Shaping a helical minibinder against a flavodoxin domain

The starting design is a 73-residue minibinder that meets its target, a flavodoxin domain-containing protein from Thermoprotei, mainly through its second and third helices. All structures and outcomes here come from computation, and none has been measured in an experiment.

Target sequence: MRIALVYYSRAGTTREVVKYIEGRLREHGLDVSTYELRLVREYGKPLHLNLRLITDVLFNKLVNYVGDEGFNPEAYDLIIIGTPIWVGSITPPVKSFIYRYKGLIKTPVVCFTTSLMSRDYSRKFKDILKKLGYKVVMNFSVVDGVSRSRKIIESAVKEVLKILNIQ

Starting binder: SLAEEFAKVIEEIFEALKEDKFEDPRDNLRNVAEFLFDMIPSMSEKELKELLEFAKRLLKAVRREAAKIRAAQ

Folding the sequences together gives this model.
């Protein structure tokens, strides 16, 4: 069973969640390929005062990114896509990825969000993906990283194993 | 007050996004605005001034982007 794990992370929280999930899936014998999306022109810190970041997110801008060079949309049994939430929405690199592969990914998708606010932003991410034609089989929201959301993350790992018929 | 000035700027940003084609930006902004308003009582005067000045710059940027989108369609 082969899993692609695609994500963007600027502050590192999403990357920590991805590393945790990757390790847990590999402990169960799964072949995991991880793709970190990176901007050609990264957003300057502090992120909450970055006008380009806020306007890009508000107006649903697509951006030039790298990091998916070896990604083959037909090579996986499951694709997991993760993004931090900025200005109440998914990040431009992840939006650019899912628009690029619209109609090319037939594989079931799991999606998740990371956020500081205790809201189920992953439902929004799921709805965006479904409107683009993706088959979303699970969504989950991580609040404040691995240590605060360990139970939610572990439950998501168990559900992935169930979806793939792995004990 | 600075909090009232901030609220007025936020309202102007929502007005700039009132058209149906900006429904998604409006929804995104609403969630962030709720978070920011909840934080205001814990902010210093200096922090609130900085937030207000940033909000004014954001209003200008939002108006420019909205105008570009209108002109393109």
């Amino acid at each position: 069973m082969r899993i692609a794990l695609v994500y963007y992370s600027r502050a590192g929280t999403t990357r920590e969640v991805v590393k945790y999930i990757e390790g847990r899936l590999r402990e169960h014998g799964l072949d995991v390929s991880t793709y970190e999306l990176r901007l050609v022109r990264e957003y300057g810190k502090p992120l909450h005062l970055n006008l380009r970041l806020i306007t890009d997110v508000l107006f649903n801008k697509l951006v030039n990114y790298v990091g998916d060079e070896g990604f083959n949309p037909e090579a996986y049994d499951l694709i997991i896509i993760g993004t931090p939430i900025w200005v109440g929405s998914i990040t431009p690199p992840v939006k650019s990825f899912i628009y690029r592969y619209k109609g090319l990914i037939k594989t079931p998708v799991v999606c998740f969000t990371t956020s500081l606010m205790s809201r189920d932003y992953s439902r929004k991410f799921k709805d965006i993906l479904k409107k683009l034609g993706y088959k979303v089989v699970m969504n989950f929201s991580v609040v404040d990283g691995v240590s605060r959301s360990r139970k939610i993350i572990e439950s998501a790992v168990k559900e992935v194993l169930k979806i793939l018929n792995i004990q | 007050s600075l909090a009232e000035e901030f609220a007025k700027v936020i309202e102007e940003i929502f007005e700039a996004l009132k058209e149906d084609k900006f429904e998604d930006p409006r929804d995104n902004l609403r969630n962030v605005a709720e978070f920011l308003f909840d934080m205001i009582p814990s902010m210093s005067e200096k922090e609130l001034k900085e937030l207000l000045e940033f909000a004014k710059r954001l209003l200008k940027a939002v108006r420019r982007e909205a105008a570009k989108i209108r002109a393109a369609q």

The binder's hydrophobic side chains cover the target's Leu51, Ile54, Leu58 and Phe59, while polar ones reach the target's Lys61, Arg119 and Lys124. Each step alters the working design, the best so far, and every swap is in the binder.

What happens when Leu58Asn and Ala66Arg are made together in the third helix, where the leucine lies against the target's Leu51 and Ile54 and the alanine grazes its Phe59? Predicted affinity is far lower, and the model cannot place the binder reliably. A polar amide in a greasy patch or a bulky charge near Phe59 could be responsible, and this step cannot separate them.

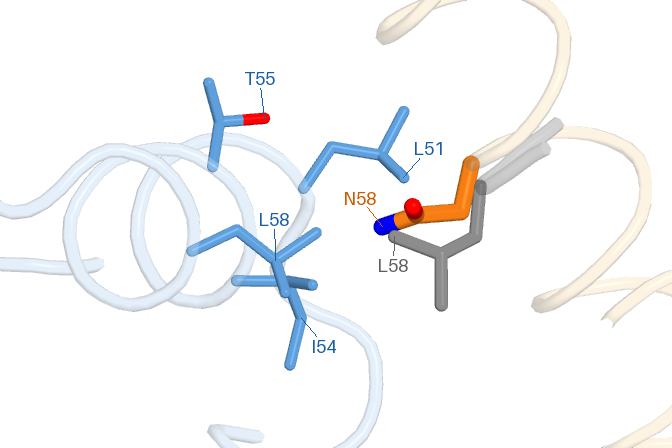
Leu58Asn near the target's Leu51, Ile54, Thr55 and Leu58, with the old side chain gray, the new one orange and target residues blue. These views use one predicted model apiece and draw its polar contacts as dashes; the text counts only contacts that most of the models share.

How does Asn28Trp fare, replacing a second-helix residue that hydrogen-bonds to the target's Lys124? It is predicted to be very harmful. No dependable binding position emerges, perhaps because the large indole neither fits nor reproduces the amide's hydrogen bonding.

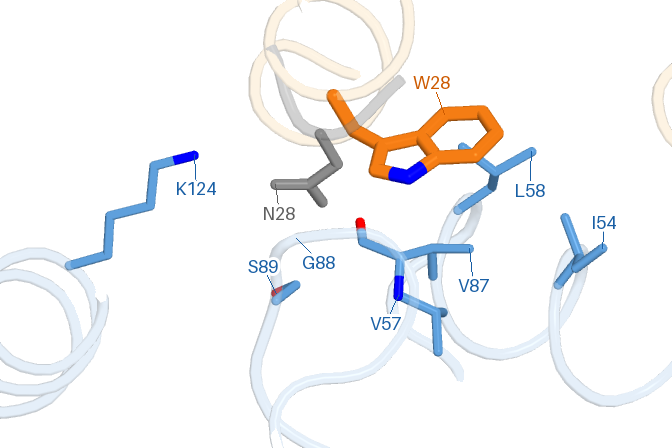
Asn28Trp among the target's Ile54, Val57, Leu58, Val87 and Lys124.

Does Ala66Pro matter, given that the alanine only brushes the target's Phe59? By the model, the binder is much less likely to bind, and its placement becomes uncertain. Proline lacks the backbone hydrogen a helix needs and probably distorts the third helix.

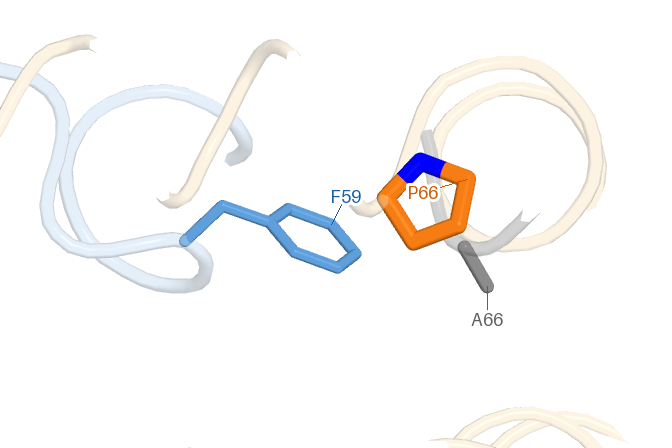
Ala66Pro beside the target's Phe59, with the variant laid onto the earlier design's pose.

What does Leu58Phe do to the binder's contact with the target's Leu51 and Ile54? Predicted affinity is lower. The ring keeps both partners and also reaches the target's Leu58, so the contacts alone do not explain the loss; leucine's shape may simply fit better.

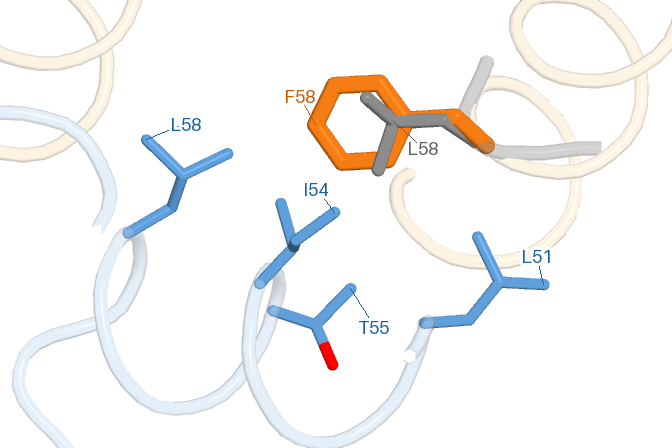
Leu58Phe with the target's Leu51, Ile54, Thr55 and Leu58.

What follows from Pro25Phe, early in the second helix, where proline rests on the target's Leu58? The swap is predicted to stabilize the complex greatly and enters the working design. Phenylalanine touches both Leu58 and Phe59 of the target, while the binder's Phe22 leaves Phe59. The binder's Asn28 now hydrogen-bonds to the target backbone at Val57 and Leu58. The ring probably buries more hydrophobic surface and seats the helix more snugly.

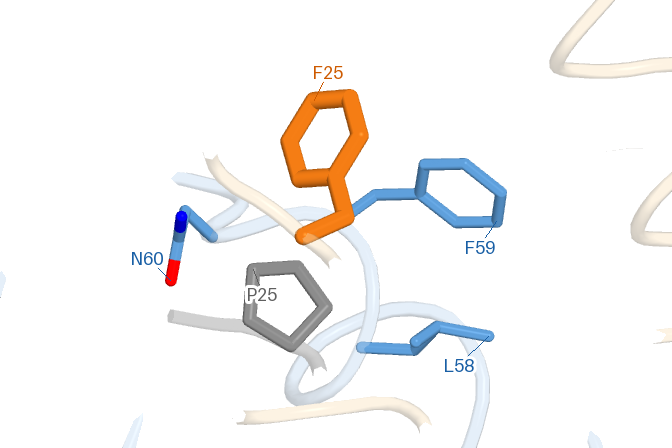
Pro25Phe with the target's Leu58, Phe59 and Asn60.

What about Phe35Ile, in the second helix, where the ring meets the target's His48, Ile54 and Val87? Predicted affinity falls sharply. Isoleucine finds no lasting partner, and the binder's Leu29, Val32 and Met39 lose contacts too. Its branching close to the backbone may disturb how the helix sits.

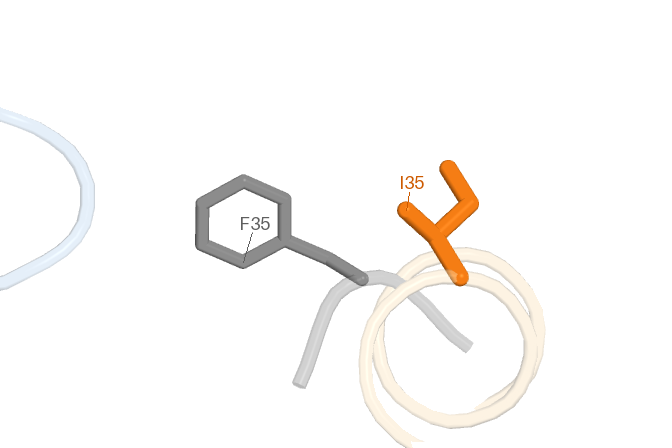
Phe35Ile, with the old binder laid onto the new pose and no target residue near enough to draw.

How does the third helix take Val62Glu, where valine touches the target's Phe59? The swap is predicted to destabilize the complex severely, leaving no trustworthy arrangement. Burying a carboxylate against an aromatic ring is likely to be costly.

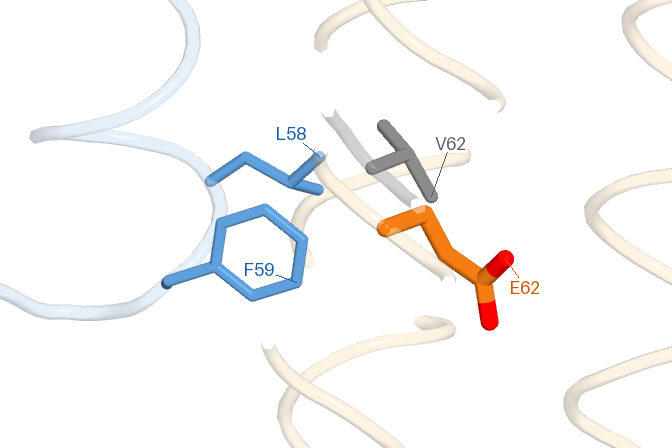
Val62Glu near the target's Leu58 and Phe59.

What is the effect of Phe25Ser, exchanging the ring on the target's Leu58 and Phe59 for a small polar group? The model makes binding much less likely. Serine still touches Phe59 and hydrogen-bonds to the backbone of Leu58, but this apparently cannot replace the ring's hydrophobic bulk.

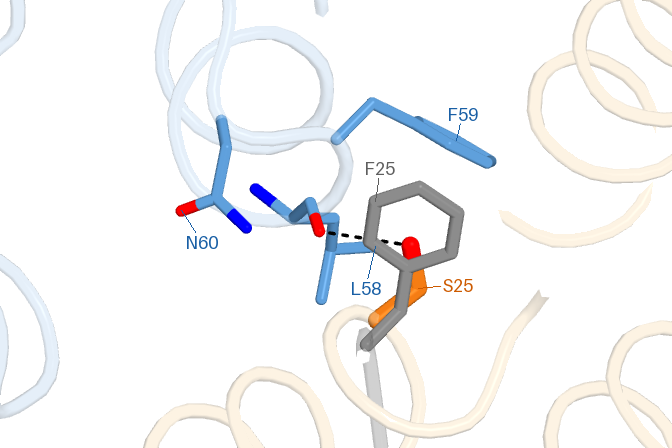
Phe25Ser with the target's Leu58, Phe59 and Asn60.

Where does Val32Ala lead, trimming a second-helix side chain that contacts the target's Ile54 and Val87? Predicted affinity is much lower. Alanine reaches only Val87, and the binder's Phe35 loses the target's His48. The missing methyl groups probably leave a gap.

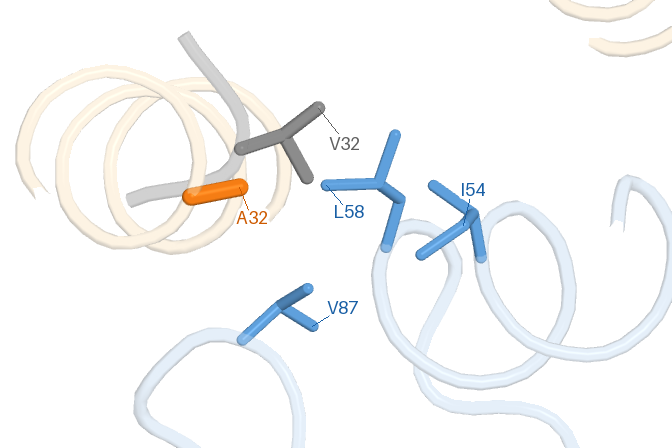
Val32Ala with the target's Ile54, Leu58 and Val87.

What does Ile69Gln change late in the third helix, where isoleucine leans on the target's Phe59? It is predicted to do serious harm. Glutamine holds no consistent contact, suggesting that Phe59 needs nonpolar cover even this near the binder's end.

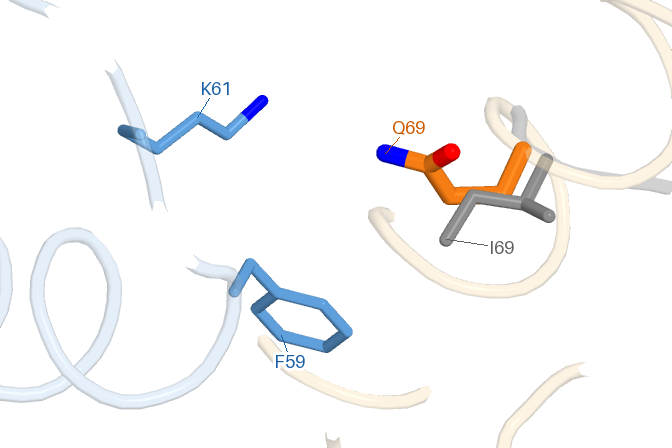
Ile69Gln near the target's Phe59 and Lys61.

And Leu29Ala, shortening a second-helix residue that touches the target's Leu58? The binder is far less likely to bind, by the model, which settles on no clear position for it. Leucine probably fills space that alanine cannot, and may also brace the binder's fold.

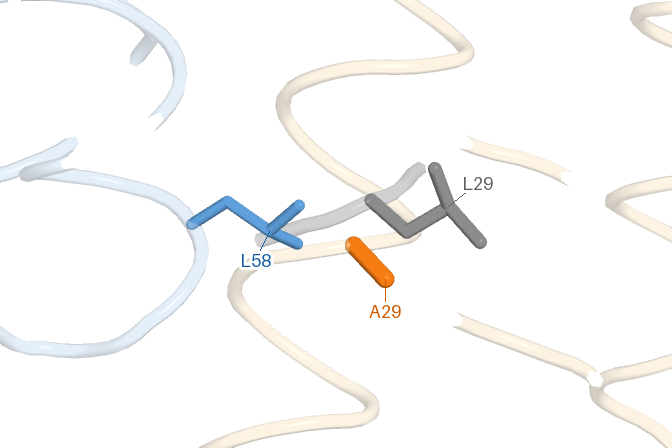
Leu29Ala beside the target's Leu58.

What comes of Asn31Asp, putting a charge on the second helix where asparagine now lies against the target's Val87? Predicted affinity is higher, and the swap is kept. Aspartate forms a salt bridge with the target's Lys124, as does the binder's Glu34, while the binder's Asp24 pairs with the target's Lys131. The binder's Val32 shifts from Val87 to the target's Leu58, and its Phe35 leaves His48. Matching this basic surface with an acid is the likely benefit.

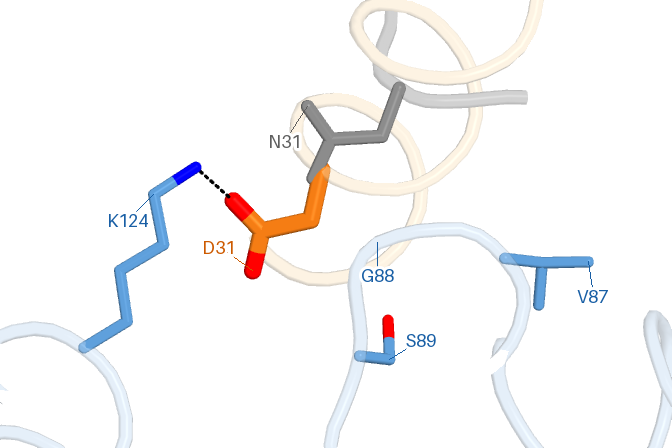
Asn31Asp with the target's Val87, Gly88, Ser89 and Lys124.

How does Ala66Leu turn out, now that the alanine makes no regular contact with the target? A large destabilization is predicted, and the binder's placement is unreliable. Contacts do not explain this, but since every replacement tried here is bigger than alanine, space may be tight.

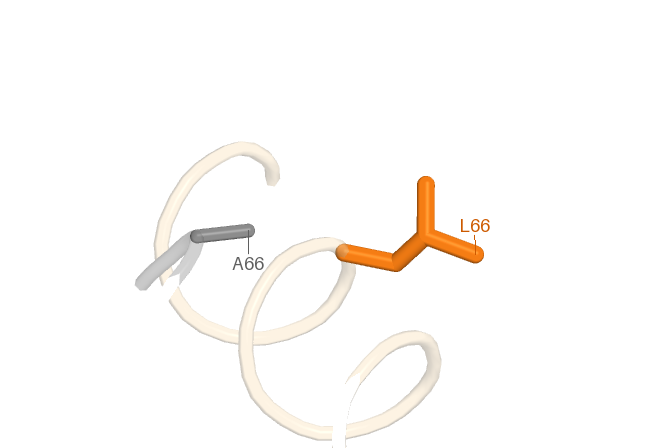
Ala66Leu, with the variant laid onto the earlier design's pose and no target residue near enough to draw.

What results from pairing Phe14Lys with Phe35Gly, when first-helix Phe14 has no stable target contact and Phe35 now touches the target's Val87, Gly88 and Met117? The pair is predicted to be helpful, and both swaps join the working design. Lysine stays clear of the target and glycine only skims Val87 and Gly88, but the binder's Leu36 gains the target's His48 and Val87. Removing the side chain at 35 may let the helix settle closer, as isoleucine would not, though neither swap can be credited alone.

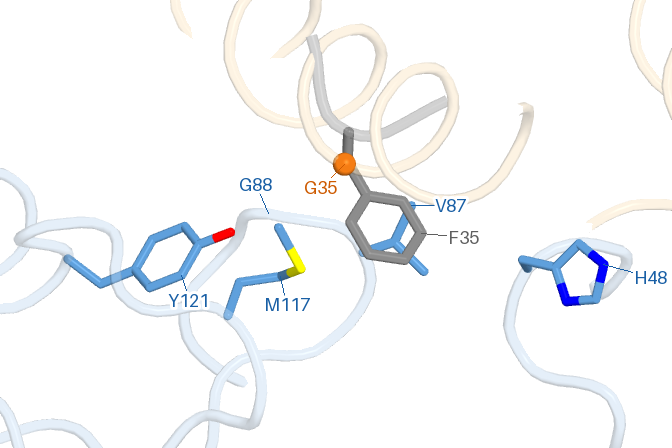
Phe35Gly with the target's His48, Val87, Gly88, Met117 and Tyr121.

What do Val32Ile and Glu65Gln do together, when valine contacts the target's Ile54 and Leu58, and third-helix Glu65 touches its Phe59 and forms a salt bridge with its Lys61? Predicted affinity is about the same, so the working design stands. Isoleucine adds the target's Val57, glutamine keeps Phe59 but loses the salt bridge, and the Leu58 residues of the two chains part. Both swaps may be harmless, or their effects may cancel.

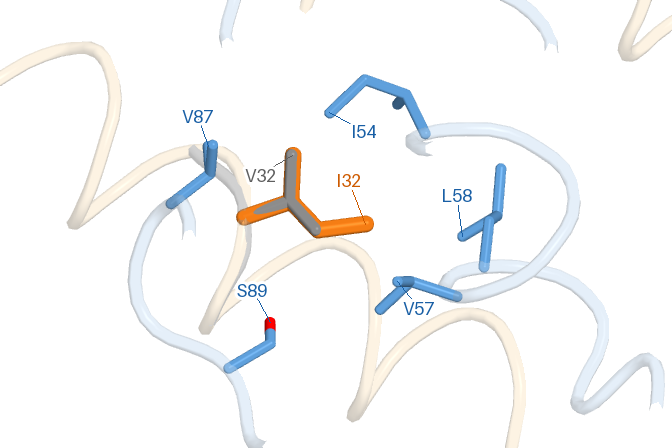
Val32Ile with the target's Ile54, Val57, Leu58, Val87 and Ser89.

What does Glu65Trp do at that same position by the target's Phe59 and Lys61? By the model, binding is less likely. Tryptophan touches Phe59 without a salt bridge, and contacts shift elsewhere: the binder's Leu17, Val32 and Phe54 each lose a partner, while its Phe25, Asp27 and Val32 gain new ones. Since the glutamine variant also lacks the bridge, bulk is the likelier cause.

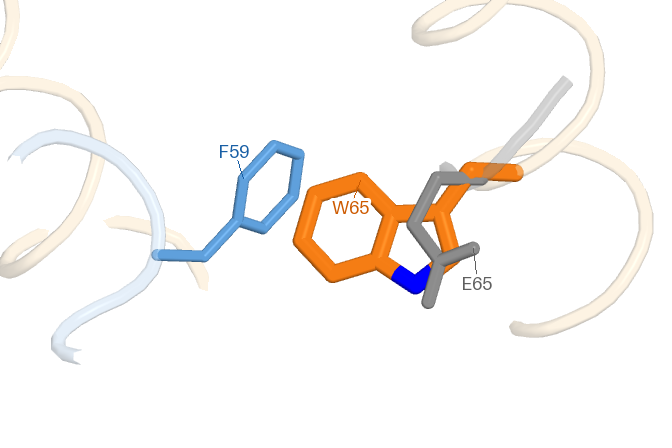
Glu65Trp near the target's Phe59, with the old binder laid onto the new pose.

The best design carries Phe14Lys, Pro25Phe, Asn31Asp and Phe35Gly. Its interface is modelled with confidence, and its predicted affinity is far higher than at the start.

Final binder: SLAEEFAKVIEEIKEALKEDKFEDFRDNLRDVAEGLFDMIPSMSEKELKELLEFAKRLLKAVRREAAKIRAAQ

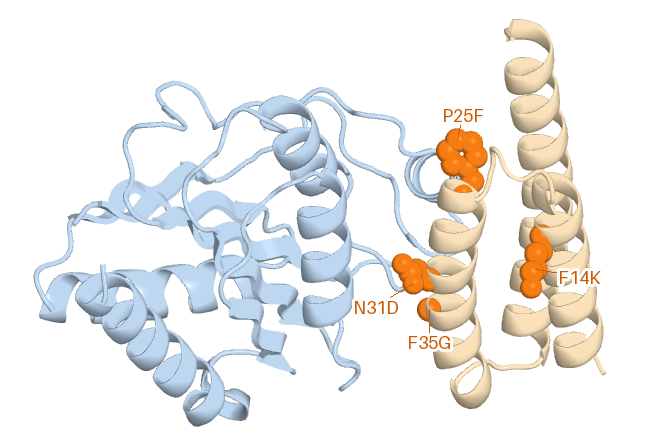
The final complex, with the target pale blue, the binder pale orange and side chains that differ from the start as orange spheres.

The predictions favor close-fitting hydrophobic cover for the target's Leu51, Ile54, Leu58 and Phe59. In the binder, that means an aromatic ring at 25, leucines at 29 and 58, valine or perhaps isoleucine at 32, and nonpolar side chains at 62 and 69, supported by Leu17 and Phe54, which were never varied. They also favor asparagine at 28, bonded to the target's backbone, and an acid at 31 facing the target's Lys124, with the binder's Asp24, Glu34 and Asp38 meeting nearby basic residues. Position 35 can do without a ring, at least as glycine alongside Lys14, and 66 is best left as alanine. The changes to avoid are polar or shortened side chains on the hydrophobic patch, large rings at 28, 58 or 65, isoleucine at 35, and proline within the third helix.